The target is a GNAT family acetyltransferase from Corynebacterium, or possibly one domain of it: MKLVAPTVELHRSWLESATEWGTFDQEGAAYHLAELNGLDLRDRADFGRWVELLISPERPEGFAPDSNFWLVEDDVYLGAVQLRHYLNSLQLRELFGHIGYGVRPSARGQGLATFMLRAVLWEAAVLGLRRVLVTCREDNAASIGVIRACGGVLENIRPVDDFARGWGMTTPICQFWIETGA

The starting design is a 69-residue minibinder: MLKNKKEALYMILQAMRRYVRYTGGDPLEALKDHFEFLLKRSDEETKDIVRKAYEIYKEEIIRELRERR

The predicted pose of the binder on its target:
């Protein structure tokens, strides 16, 4: 298995993953870019346009520039990870951090999230990020384990207040920092 | 919130989907709960965006429930 740039060749596998999730808005997938551009990801041409958006780090005002990678094994889409280059908004600094990721439901519990996080930390170091903020819900023991396995150090547990709830948070948020070695 | 209304719409929609996903239970009830929370805390311009996001996601949920049976 390996972390790769998004590609149209995984269109069918990506749709199968979306079926498992029950939504195109899979964690780590940056589906909002498709929505902003009116793209129907069931359509191969629109999927290709979306892949081109994912490959480019440029984002509209209000979003941080980001890099997107897919976890793949034997031409099967297994998950996605986003690396945001800057914490240029309050919600990124307080709730979402540098890295968002998700593993396809049928592939969970096999160490794939840990593999993805380690691989994207290398990418962060290449970008010159000396450390990255990675967050998770306080009740998400799996994510806490993944982050700690990758060298995450807990800085704070942010309580759920009106700001966090407005962004859809339902539990306190653990805020971890990970050194990248940059 | 974001100055670009289209971007704000999809950010609010993402927040609604996140809230429903993690709340559990009846998705329409969870959506209504979050919608009312946002509406009470929004200025008049943002309220219009919140209402639009609510209708979009509500229709998605209803469609998905109908398609399952």

The binder's first helix runs past the target's L36, F63, W167 and E35, while its second meets the stretch from D162 to G166. Every structure and change in binding here is computed, and none is measured. Each candidate is compared with the working design, the best so far, and all substitutions are in the binder.

What happens with A to V at position 15 and R to D at 41?

Prediction: The candidate ranks far lower, with no reliable placement on the target. Branched valine may crowd the target's W167, which A15 rests against, while aspartate replaces a salt bridge to the target's D162 with like charges.

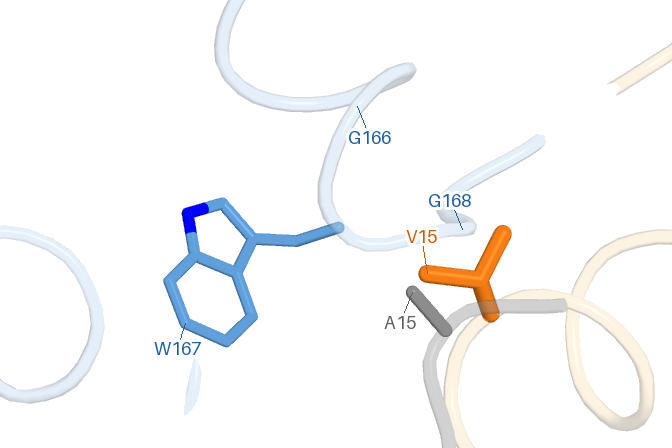
A to V at 15, overlaid on the earlier pose near G166, W167 and G168, with the old side chain gray, the new orange and target residues blue. Here and below, any dashes link polar atoms that lie close in one sampled model; the text follows the consensus of the predictions, so the two can differ.

How about K to I at position 6 and Y to F at 19?

Prediction: The modelled interaction gets much weaker, and its geometry is uncertain. K6 hydrogen-bonds to the backbone of target L36, and Y19 to target R165. Both replacements lack polar side-chain groups, so either could be responsible.

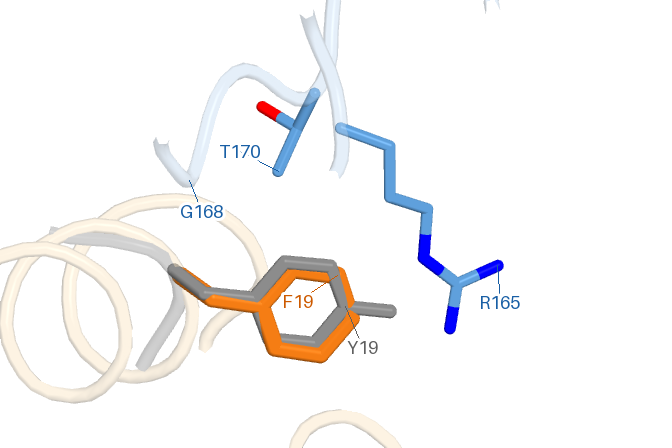
Y to F at 19, overlaid on the earlier pose near target R165, G168 and T170.

What follows from R to I at position 17 and E to R at 64?

Prediction: Expected affinity drops sharply, and no dependable complex emerges. E64 only grazes the target, so the likelier cause is losing R17's salt bridges to target D25 and E35.

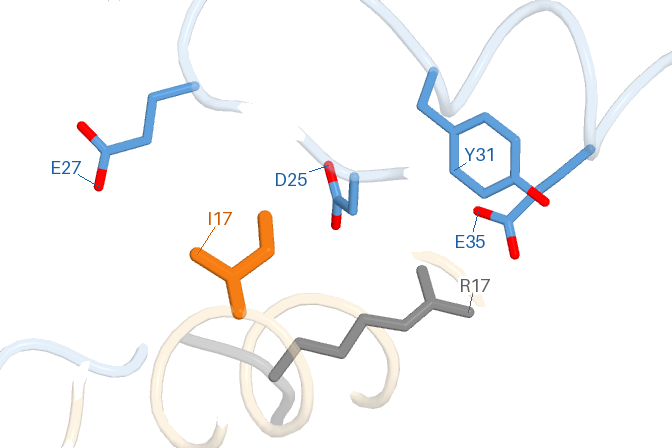
R to I at 17, overlaid on the earlier pose near target D25 and E35.

What about L to T at position 13 and L to I at 38?

Prediction: These are predicted to weaken binding greatly, leaving the pose unresolved. L13 skims target E35 and L38 lies against target G166. Both replacements branch near the backbone, which may suit these helices less well.

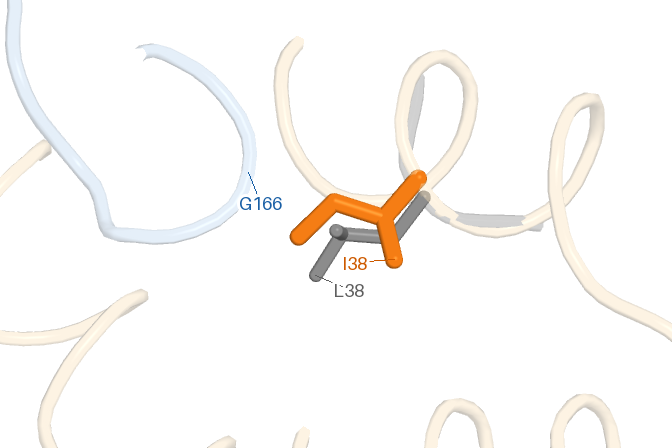
L to I at 38, overlaid on the earlier pose near target G166.

What comes of E to V at position 7, Y to D at 22, G to P at 24 and H to F at 34?

Prediction: This candidate ranks lower. V7 keeps target F63 but leaves L36. D22 gains a salt bridge to target R137 but loses tyrosine's contacts with E27 and T170. F34 shifts from target G166 to G168, and P24 has no lasting contact. No single cause stands out.

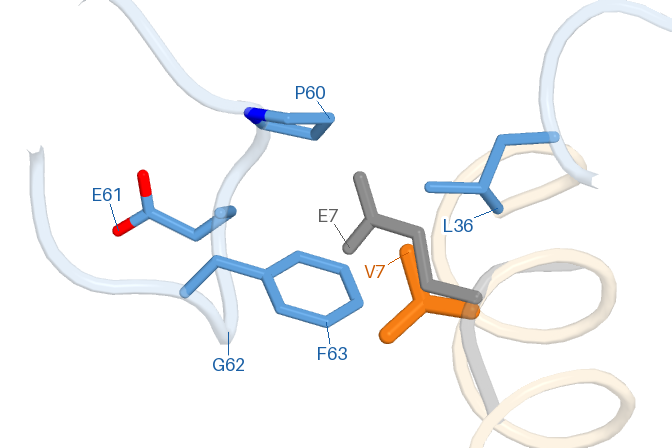
E to V at 7, with target L36 and F63.

How does the binder take L to F at position 13, Y to K at 19, Y to D at 22 and R to E at 41?

Prediction: Modelled binding is far weaker, with no trustworthy pose. Charge is a plausible reason: position 19 turns positive near target R165, and position 41 negative near target D162.

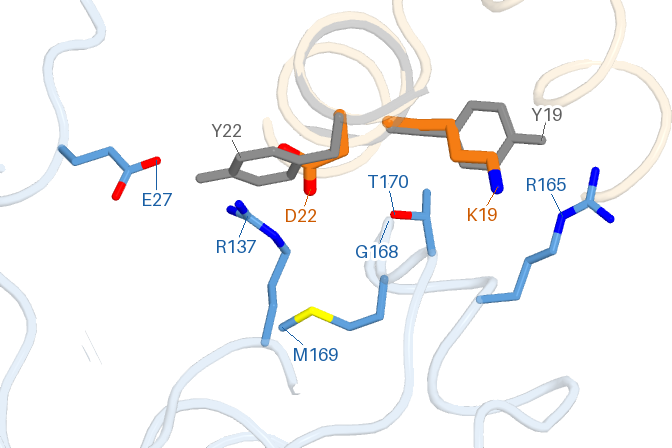
Y to D at 22 and Y to K at 19, overlaid on the earlier pose near target R137, R165 and T170.

And M to F at position 11 with Y to D at 22?

Prediction: The pair is expected to reduce affinity greatly. F11 retains methionine's target partners, F63 and W167, and D22 pairs with R137. However, tyrosine's hydrogen bond to target E27 disappears, and the binder's Q14, R17 and Y19 lose contacts with H32, D25 and R165 respectively, suggesting a disturbed fit along the helix.

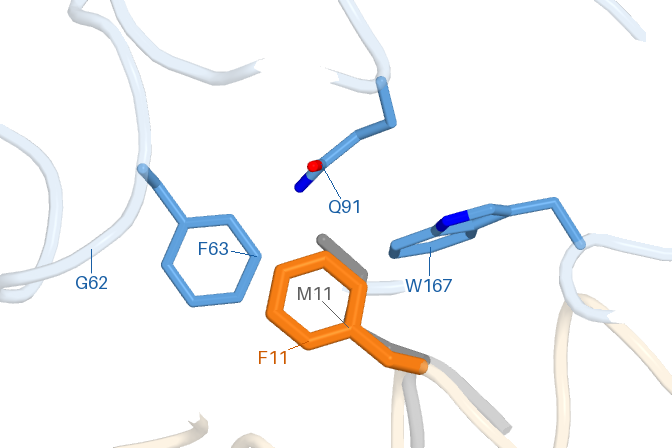
M to F at 11, with target F63 and W167.

What do Q to K at position 14 and H to Y at 34 do?

Prediction: The candidate ranks much lower and cannot be placed with confidence. Lysine brings a charge where Q14 meets target H32, and tyrosine may be too large where H34 meets target R165 and G166.

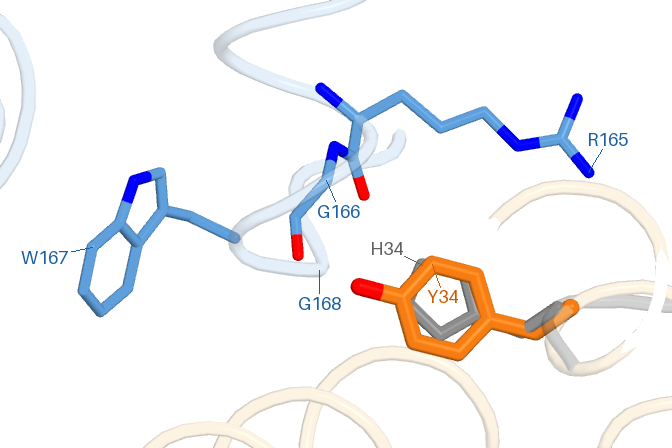
H to Y at 34, overlaid on the earlier pose near target R165 and G166.

What happens with Q to F at position 14 and T to S at 23?

Prediction: The modelled interaction gets stronger, and this becomes the working design. Position 14 trades target H32 for F96 and W167, aromatic partners well suited to phenylalanine. S23, like threonine, only brushes target T170, so F14 is the likelier contributor, though it is not tested alone. Nearby, the binder's R18 gains a salt bridge to E27 as R17 loses its bridge to D25.

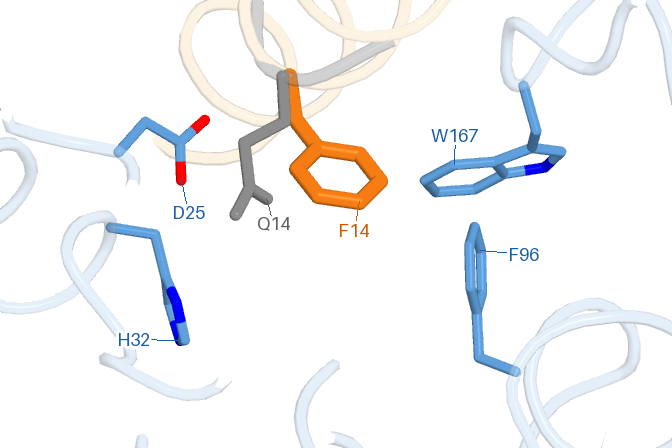
Q to F at 14, with target H32, F96 and W167.

What about L to P at position 2, E to V at 7, M to F at 11 and Y to D at 22?

Prediction: The set is expected to enhance affinity, and all four substitutions join the working design. P2 grazes target E61. V7 offers a nonpolar surface to F63, F11 nestles against G62, F63 and W167, and D22 forms a salt bridge with R137 while touching T170.

F11 and D22 fared badly together earlier. Perhaps they need F14 or V7 alongside to complete a hydrophobic face, but the contributions cannot be separated.

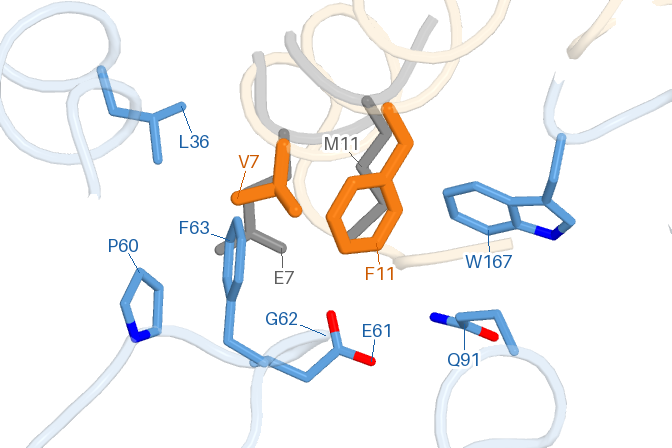
M to F at 11 and E to V at 7, with target G62, F63 and W167.

What results from F to L at position 14, Y to I at 19, R to K at 21 and L to H at 38?

Prediction: Computed affinity falls steeply. L14 no longer holds target F96 and W167, I19 keeps G168 but loses T170, and K21 gives up a faint contact with D25. H38 gains a hydrogen bond to the G166 backbone, apparently too little to make up for the lost rings.

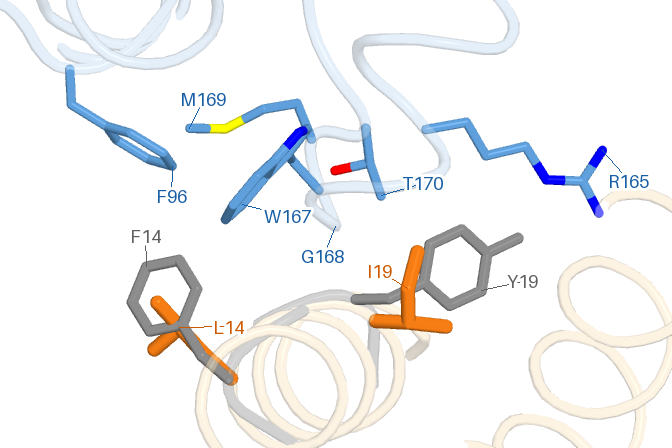
Y to I at 19 and F to L at 14, with target F96, W167, G168 and T170.

How about R to G at position 17, D to Q at 33, L to S at 38 and R to Y at 41?

Prediction: This ranks far lower, with no credible binding arrangement. The substitutions remove the charges that pair with target E35, R165 and D162, and shrink the side chain covering G166. Glycine may also loosen the first helix.

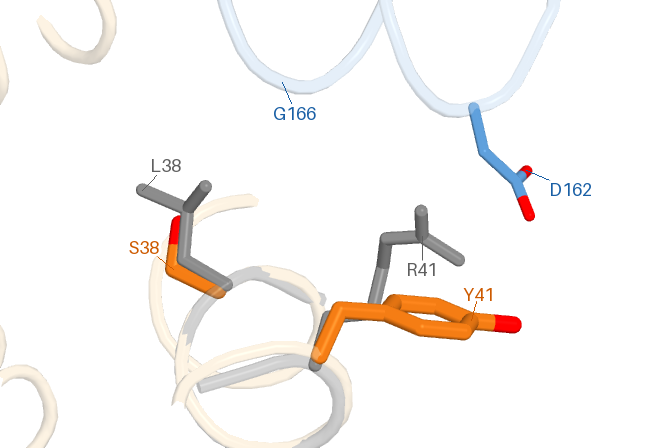
R to Y at 41 and L to S at 38, overlaid on the earlier pose near target D162 and G166.

What comes of P to E at position 2, Y to W at 19, D to E at 22 and L to F at 38?

Prediction: Binding is predicted to weaken greatly. E2 drifts from target E61, but W19 adds R165 and M169, E22 keeps the R137 salt bridge, and F38 still meets G166. The binder's D33 loses its bridge to R165, perhaps through crowding, though the contacts hardly explain so large a drop.

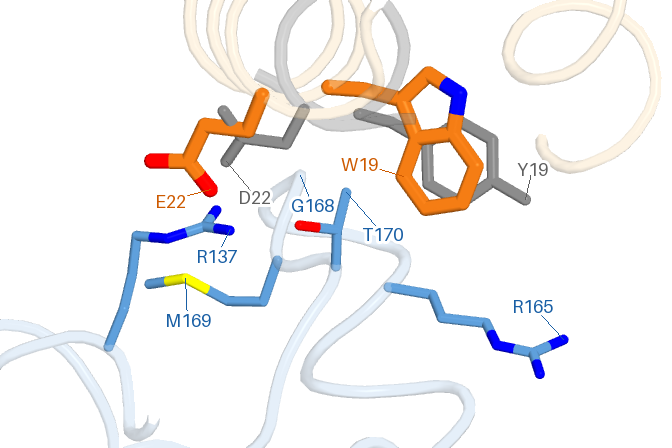
Y to W at 19 and D to E at 22, with target R137, R165, M169 and T170.

And Y to T at position 19 with R to A at 21?

Prediction: The modelled interaction becomes much weaker. Tyrosine lies across target G168 and T170, whereas threonine scarcely reaches R165 and G168. A21 loses only a marginal contact with D25. The binder's L38 also leaves G166, suggesting that Y19 helps seat both helices.

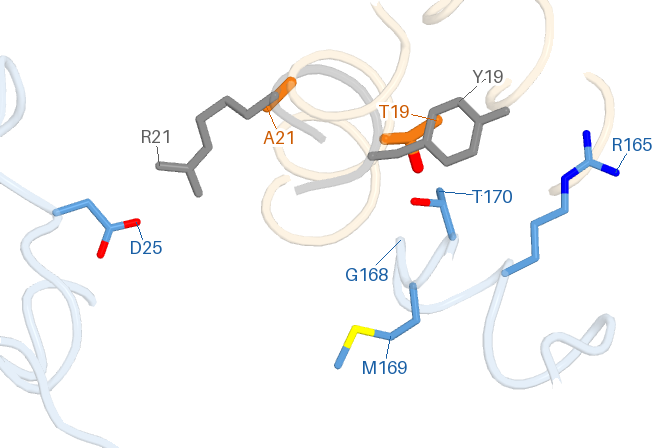
Y to T at 19 and R to A at 21, with target D25, G168 and T170.

What do K to P at position 5 and A to Q at 8 do?

Prediction: The ranking is essentially unchanged, and the working design stays. Neither position engages the target consistently, before or after, which probably explains the tolerance.

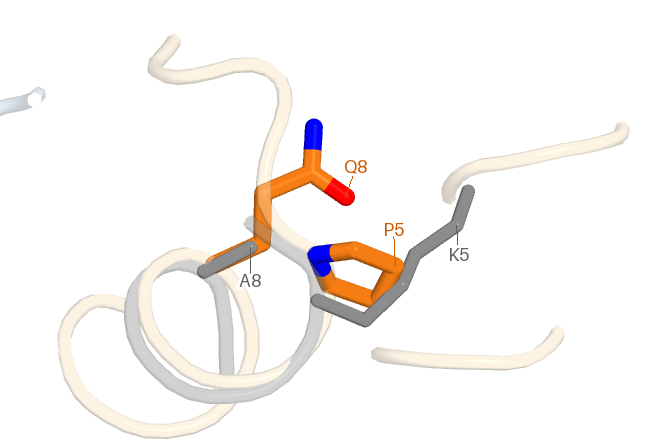
K to P at 5 and A to Q at 8, with no target residue close enough to draw.

What follows from R to Q at position 17 and R to K at 18?

Prediction: Expected affinity is greatly reduced, and the pose becomes unreliable. Glutamine cannot keep the salt bridge to target E35. Lysine preserves the charge at 18 but lacks arginine's broad, flat tip, which may matter against target G168 and M169.

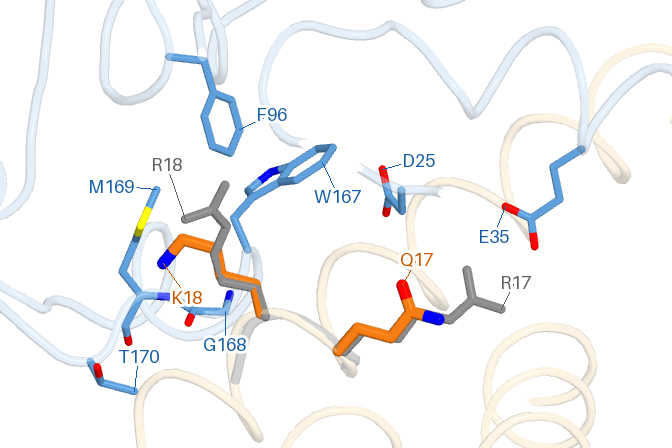
R to K at 18 and R to Q at 17, overlaid on the earlier pose near target E35, G168 and M169.

How about N to D at position 4 and F to A at 35?

Prediction: Modelled binding stays about level, so neither substitution is kept. Position 4 only skims target E61 either way, and the binder's position 35 stays clear of the interface.

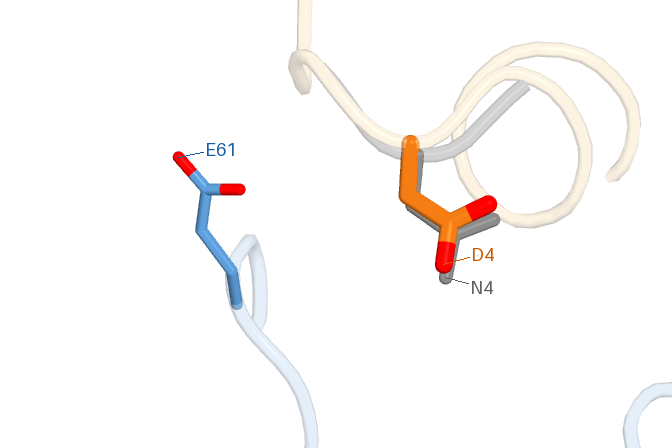
N to D at 4, with target E61.

The best design overall carries P2, V7, F11, F14, D22 and S23, and ranks far above the start, with a confidently modelled interface: MPKNKKVALYFILFAMRRYVRDSGGDPLEALKDHFEFLLKRSDEETKDIVRKAYEIYKEEIIRELRERR

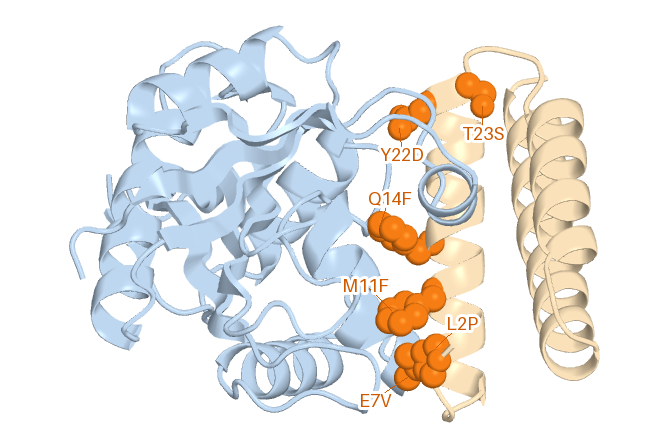
The final complex, with the target pale blue, the binder pale orange and side chains changed from the start as orange spheres.

For this target, the predictions favor a hydrophobic face on the first helix: V7, Y10 and F11 against the target's F63, F11 and F14 against W167, F14 also against F96, and a small A15 alongside. They favor complementary charges around it, with the binder's R17 facing E35, D22 facing R137, D33 facing R165 and R41 facing D162. The binder's R18, Y19, H34, F37 and L38 cover the target's stretch from D162 to T170, and every candidate that replaces Y19 or L38 ranks far lower.

The predictions argue against removing or reversing those charges, giving up the ring at 14, or assuming that similar side chains are interchangeable. Binder positions 4, 5, 8 and 35 look tolerant. Since the substitutions come in groups, each preference is an inference, and F11 with D22 shows how much one can depend on the rest of the design.